# Reading mutations in a nanobody against a PqqD family protein

The target is a PqqD family protein from Bacteroidales.

Target sequence: MKIKKGFTLHQVGDEYIIMQSGTGNVDFSNIISLNPTAARLWKSVEGKEFDVKMLTIYLTEHYEVEADTAACDARQVIKDWLKAGIIE

Starting nanobody, numbered sequentially along the chain: EVQLVESGGGVVQPGGSLRLSCAASGFTISVAATAWYRQAAGIERELIASITSSGITDYVDSVKGRFTISRDNSENTMYLQMNSLRAEDTGLYYCARENFSGFGPGYWGQGTLVTVSS

Folding the sequences together gives this model.
């Protein structure tokens, strides 16, 4: 899986947002807010192919979560990002 | 597995105080953002207070200055200190952990009831 083309992460003040550029124009109706933790994860996979195993390893390396919890968290990230239409 | 267990709810008079606790297991309380939600009868759960992994807190305007979110990493527990309680604060209080996707909470406790009698 990978982040779809046209989605870019921006920091606006203390907030992180994802913006989608369509046909060369920024579409402000498609702004998605991320918390700092989600923004860090986004940056770690931006421009890369990734799967559940890669995300699980990332979470166990960067956070104090048990391995089975990290696997559940990774699956939930993929589920939510697919539903939001930001990964393929 | 992530488990979140709320406690500390009860019946209190207007102007009174309560302290809610949310005991966490399956993760260290500080690794992800956690929050308190409340649900009044017939209404969807609403976010009222949050604390980020780095300790930055945020509140909705209706509880600002009256409620304080905190955590104790040695007890793996998040707290909500509720002061100057009002009748409109009555409801079920849930603790939640945001998931790493950034799209709302992925994990919820069972809820603890707070009743402010007017």
């Amino acid at each position: 899986m990978k982040i779809k083309k046209g989605f870019t992460l921006h920091q606006v003040g203390d907030e992180y947002i994802i913006m989608q550029s369509g046909t060369g124009n920024v579409d402000f109706s498609n702004i998605i807010s991320l918390n700092p933790t989600a923004a860090r994860l986004w940056k770690s996979v931006e421009g890369k192919e990734f799967d559940v195993k890669m995300l699980t390893i990332y979470l166990t390396e960067h956070y104090e979560v048990e391995a089975d919890t990290a696997a559940c968290d990774a699956r939930q990230v993929i589920k939510d990002w697919l539903k939001a239409g930001i990964i393929e | 597995e992530v488990q979140l267990v709320e406690s500390g709810g009860g019946v209190v008079q207007p102007g009174g105080s309560l302290r809610l606790s949310c005991a966490a297991s399956g993760f260290t309380i500080s690794v992800a953002a956690t929050a308190w939600y409340r649900q009044a009868a017939g209404i969807e759960r609403e976010l009222i207070a949050s604390i980020t992994s780095s300790g930055i807190t945020d509140y909705v305007d209706s509880v600002k200055g009256r409620f304080t979110i905190s955590r104790d990493n040695s007890e793996n527990t998040m707290y909500l200190q509720m002061n100057s309680l009002r009748a409109e604060d009555t409801g079920l209080y849930y603790c939640a952990r945001e998931n790493f996707s950034g799209f709302g909470p992925g994990y919820w406790g069972q809820g603890t009831l707070v009743t402010v009698s007017s």

All structures and binding effects here are computed estimates that still need experimental confirmation.

## A32->L

On this prediction, A32->L would make binding stronger than in the starting design. The binder's A32, in CDR1, has no steady contact with the target, whereas leucine reaches target T37 and Y63. The longer nonpolar side chain probably covers surface that alanine leaves open. This mutant becomes the baseline, the design on which the next mutation is made and against which it is judged.

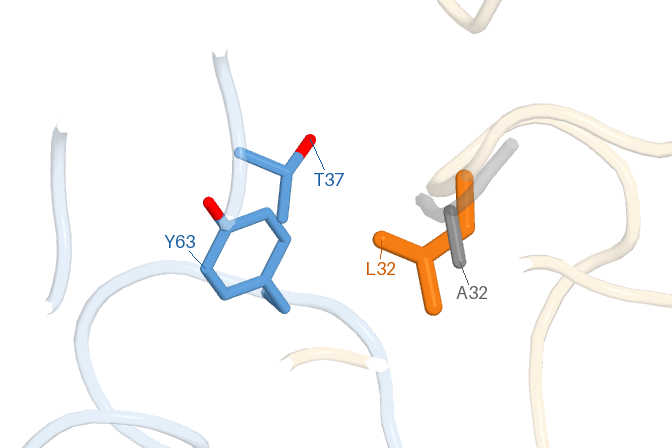
A32->L, with the old side chain in gray, the new one in orange, and target T37 and Y63 in blue. Throughout, dashed lines are the polar contacts of just the one model drawn; the text follows the consensus of the predictions, so the two can differ.

## N99->S/G102->S

Predicted binding under N99->S/G102->S is improved. In CDR3, position 99 gives up a hydrogen bond to target D80. Position 102, where glycine only brushes the surface, now hydrogen-bonds to the backbone of target S33 and N35 and rests against L34. Serine's short hydroxyl side chain suits exposed backbone and may explain the gain, but neither mutation is tested alone. Both enter the baseline.

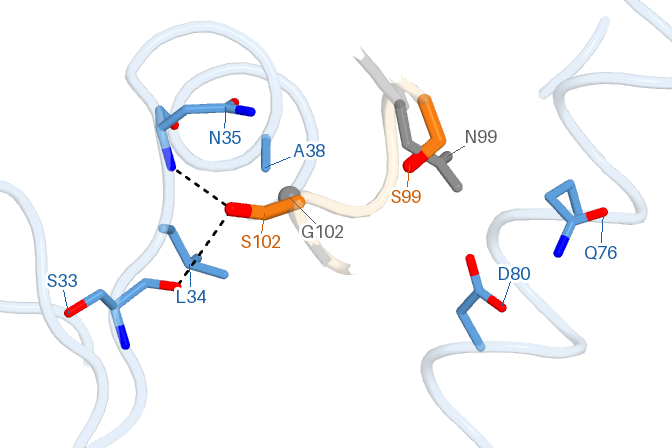
N99->S/G102->S with target S33, L34, N35 and D80.

## F100->Y

The thing to know about F100->Y is that it greatly weakens the modelled interaction. Either ring at this CDR3 position lies against target T37, L59, Y63 and D73. Over in CDR1, however, G26 loses its backbone hydrogen bonds to target E66 and T69, and the binder's F27 leaves target V65. Making room for the added hydroxyl may nudge the whole binder. The baseline keeps F100.

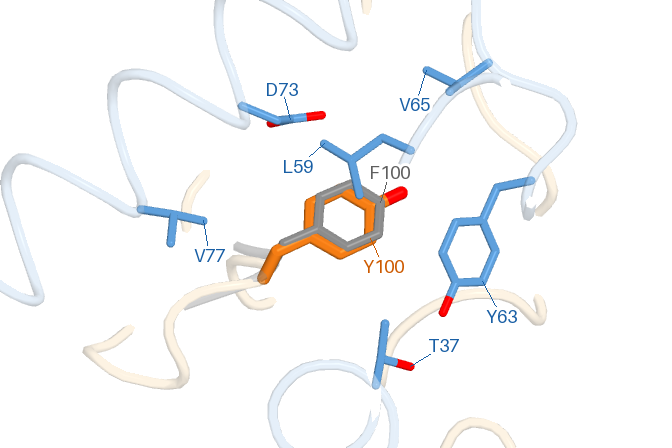
F100->Y with target T37, L59, Y63 and D73.

## L32->W/F103->V

L32->W/F103->V is predicted to make binding much weaker. The mutant cannot be placed reliably on the target, so only the old contacts offer clues. The binder's L32 touches target T37, while its F103, in CDR3, nestles among target I32, D80, W81 and A84. Tryptophan may crowd the first site and valine may underfill the second, but their effects cannot be separated. Neither is kept.

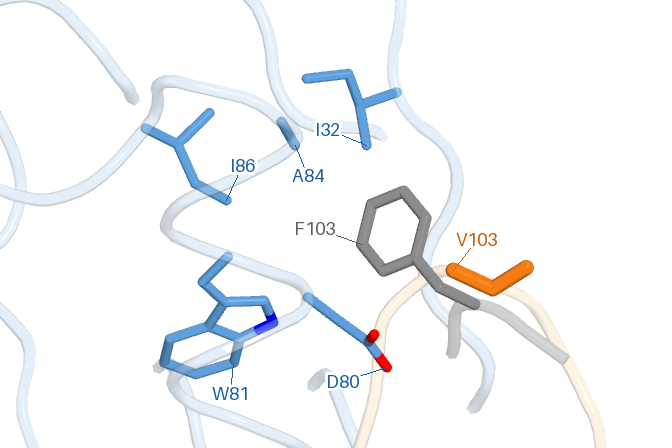
F103->V with target I32, D80, W81, A84 and I86.

## F100->V/F103->Y

Computed binding under F100->V/F103->Y is severely impaired, and again no dependable arrangement of the complex emerges. Valine removes the ring that spans target T37, L59, Y63 and D73. Tyrosine brings a hydroxyl to the largely nonpolar patch around target I32 and W81, and burying a polar group without a partner is costly. Either could be responsible, and the baseline stands.

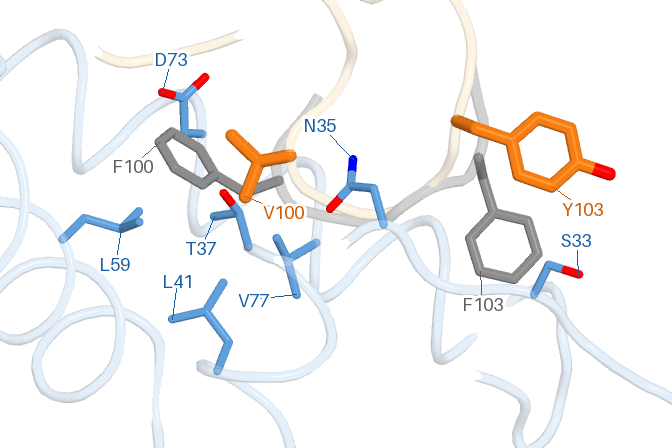
F100->V/F103->Y with target S33, N35, T37, L59 and D73.

## L32->F

The point about L32->F is that it sharply weakens the predicted interaction. Phenylalanine meets target V65 instead of T37. The binder's F27 loses its own contact with that valine, and its G26 loses the backbone bonds to target E66 and T69. The ring seems to compete with F27, which suggests that the useful size at position 32 has a limit. Leucine stays.

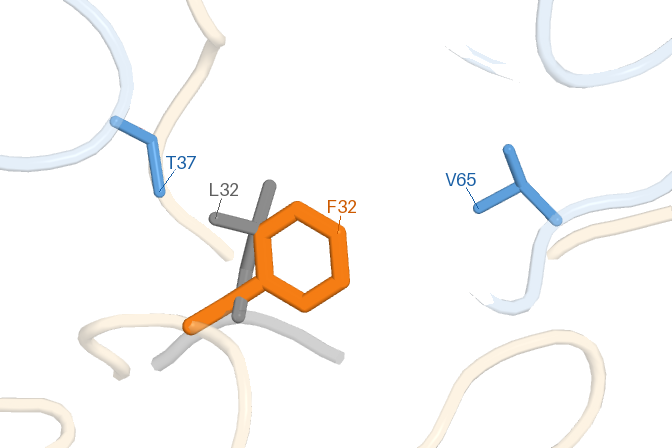
L32->F with target T37 and V65.

## G26->H/S101->D

By this estimate, G26->H/S101->D would make binding far weaker. Histidine keeps the backbone pairing with target E66 and adds side-chain contact there, though the bond to T69 goes. In CDR3, S101 sits against target V77 and D80, hydrogen-bonding to D80 and, through its own backbone, to target W81. Aspartate loses those bonds and puts a negative charge beside the negative D80. Repulsion is a plausible cause, although the histidine cannot be cleared. Both mutations are dropped.

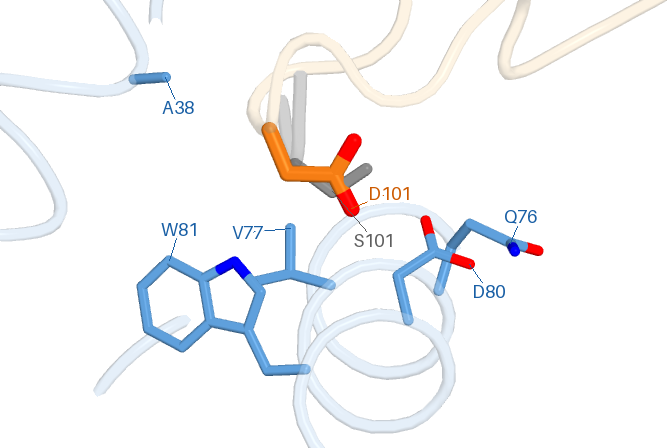
S101->D with target V77, D80 and W81.

## S101->N

Binding under S101->N is expected to be greatly impaired. The modelled complex is too uncertain to show new contacts. Asparagine is neutral and can hydrogen-bond, so avoiding a negative charge is not enough here. Serine's small size probably matters too, so close to the target helix carrying V77, D80 and W81. The baseline is unchanged.

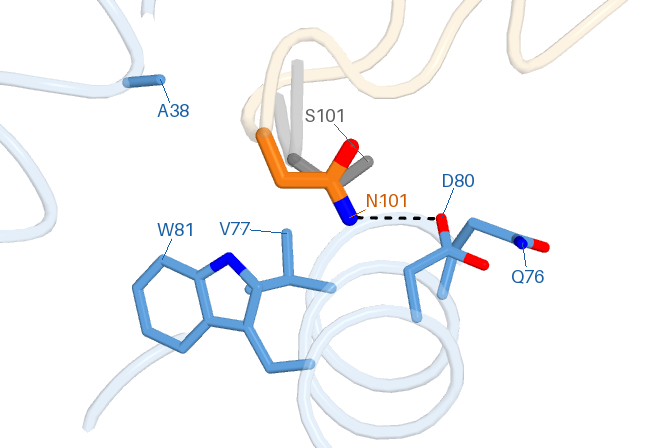
S101->N with target V77, D80 and W81.

## S101->K

What matters about S101->K is that it heavily weakens the computed interaction. Lysine could in principle form a salt bridge with target D80, yet no trustworthy binding geometry appears. A long side chain likely cannot fit where serine makes its short hydrogen bond, however complementary its charge. Serine remains.

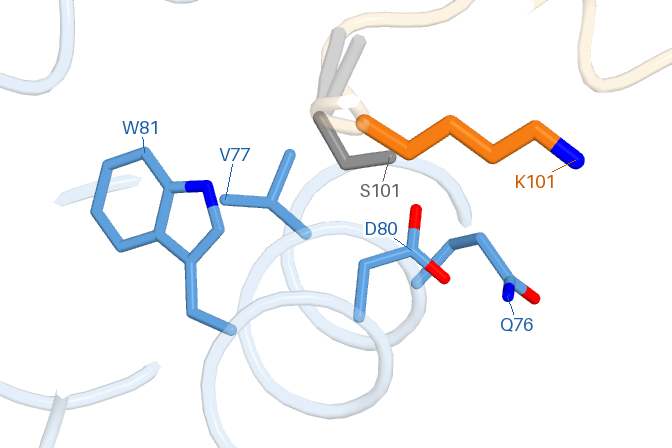
S101->K with target Q76, V77, D80 and W81.

## S99->M

On this prediction, S99->M would make binding much weaker. The binder's S99 only grazes target N35 and D80, and the mutant's placement is uncertain, so the contacts do not explain the loss. One possibility is that a long nonpolar side chain disturbs CDR3 where serine and asparagine are tolerated. The baseline keeps S99.

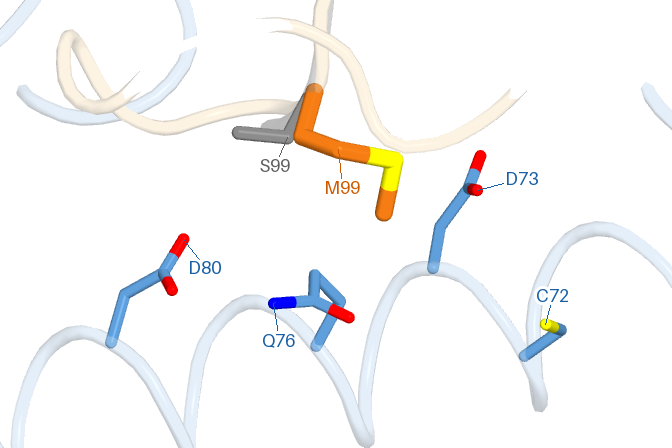
S99->M with target C72, D73, Q76 and D80.

## G26->Y

Modelled binding under G26->Y is improved. Glycine offers only backbone hydrogen bonds, to target E66 and T69. Tyrosine retains the E66 pairing, gives up the T69 bond and lays its ring against both residues. The binder's Y107 also gains contact with target T69, including a hydrogen bond to its backbone. The ring appears to add contact area while leaving CDR1 in register. Y26 joins the baseline.

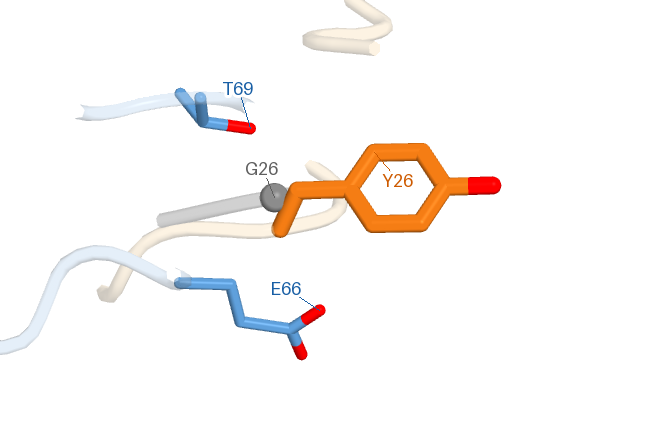
G26->Y with target E66 and T69.

## S101->F

The thing to know about S101->F is that it is predicted to weaken the interaction greatly. No reliable complex is available to inspect. Phenylalanine lacks the hydroxyl that bonds to target D80 and needs far more room beside V77. With acidic, neutral, basic and aromatic replacements all faring badly, excess size is the simplest shared explanation. The mutation is not carried forward.

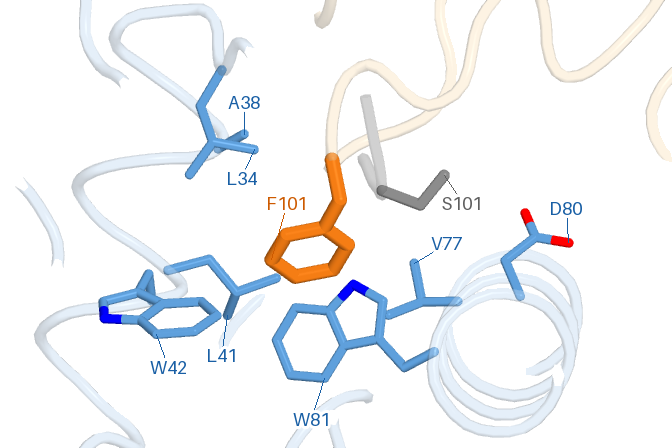
S101->F with target A38, L41, V77, D80 and W81.

## F27->I

F27->I is computed to make binding far weaker. The binder's F27 leans on target V65, whereas isoleucine only skims T69 and D73. Its CDR1 neighbours lose their backbone pairings as well, Y26 with target E66 and T28 with target E64. The ring may therefore brace this stretch against the target loop in a way the branched isoleucine cannot. F27 stays.

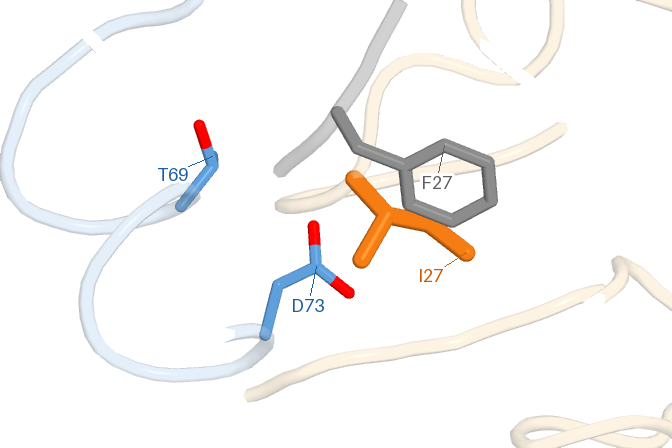
F27->I with target T69 and D73, the old binder superimposed on the new pose.

## Y26->N

Predicted binding under Y26->N is badly impaired. Asparagine recovers the backbone bond to target T69 but loses the contact and backbone pairing with E66. The binder's F27 and T28 also lose their hold on target V65 and the backbone of E64, respectively. Since glycine supports those pairings, the missing ring cannot be the whole story, and asparagine may favor a different loop position. The baseline keeps Y26.

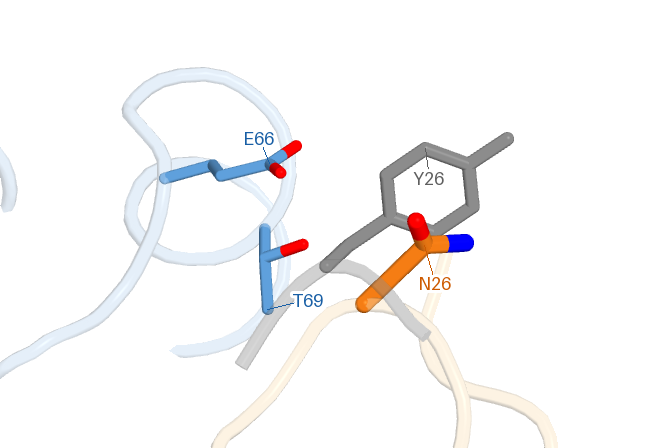
Y26->N with target E66 and T69.

## T28->S/F100->I

The point about T28->S/F100->I is that it greatly weakens the modelled interaction. The binder shifts on the target. In CDR1, position 28 trades its hydrogen bonds with target E64 for contacts with V65 and D73. The binder's I100 meets target V77 instead of the site around L59 and Y63, and its Y26 parts from target E66. Either smaller side chain could have loosened an anchor, and neither is adopted.

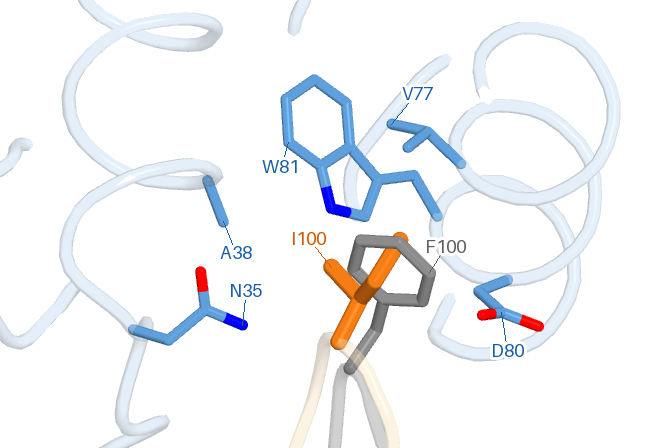
F100->I with target N35, A38, V77, D80 and W81, the old binder overlaid on the new pose.

## F27->W/S99->N

By this estimate, F27->W/S99->N would make binding weaker. Tryptophan still touches target V65, and asparagine restores the hydrogen bond to target D80 while bonding through its backbone to N35. The binder's Y107, however, loses its contacts with target T69 and its close fit against D73. That loss may outweigh the added bonds, though it cannot be assigned to one mutation. The baseline stands.

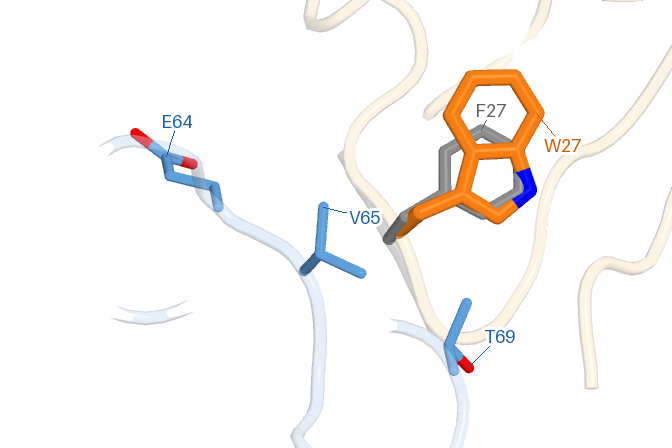
F27->W with target E64, V65 and T69.

## F103->R

Computed binding under F103->R is severely impaired. Arginine leaves the site formed by target I32, D80, W81 and A84, making a salt bridge with target E15 and a backbone pairing with S33. Meanwhile the binder's S102 loses its bond to target S33. An exposed salt bridge competes with water, and this one apparently cannot repay the loss of the ring's nonpolar contacts. F103 is retained.

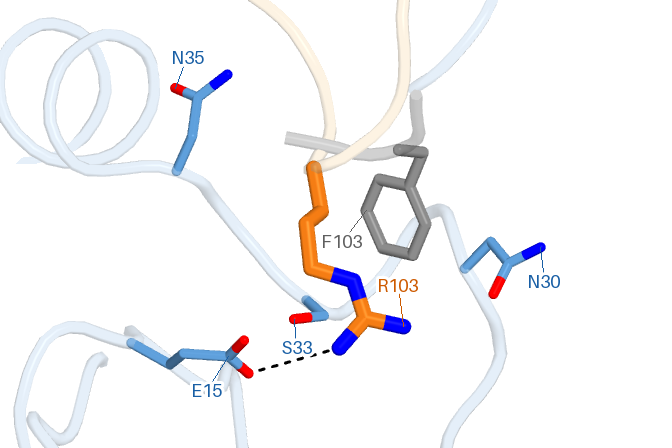
F103->R with target E15, N30, S33 and N35, the old binder superimposed on the new pose.

## G26->Y/A32->L/N99->S/G102->S together

The best design in the series carries these four mutations. It is predicted to bind far better than the start, and its interface is modelled with confidence.

Final sequence: EVQLVESGGGVVQPGGSLRLSCAASYFTISVLATAWYRQAAGIERELIASITSSGITDYVDSVKGRFTISRDNSENTMYLQMNSLRAEDTGLYYCARESFSSFGPGYWGQGTLVTVSS

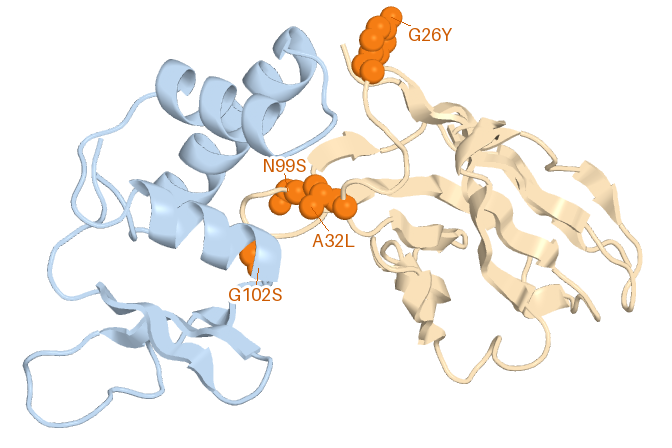
The whole final complex, with the target in pale blue, the binder in pale orange and the side chains that differ from the start as orange spheres.

In CDR1, the predictions favor a backbone paired with target E64 and E66. The binder supports it with tyrosine at 26, phenylalanine at 27 against target V65, and threonine at 28 bonding to target E64. Binder position 32 does best with a medium nonpolar side chain, leucine, against target T37.

In CDR3, they favor phenylalanine at both 100 and 103, one beside target L59 and Y63 and the other beside target I32 and W81. Between these anchors, small serines at 101 and 102 bond to target D80 and to the backbone of target S33 and N35. The binder's R97 and Y107 engage target D73, and its E98 engages target N35, though these positions are never varied.

The predictions argue against aromatic bulk at binder position 32, methionine at 99, anything larger than serine at 101, and smaller or more polar replacements at 100 and 103. Above all, a new local contact is expected to be a poor trade if it pulls CDR1 off the target loop.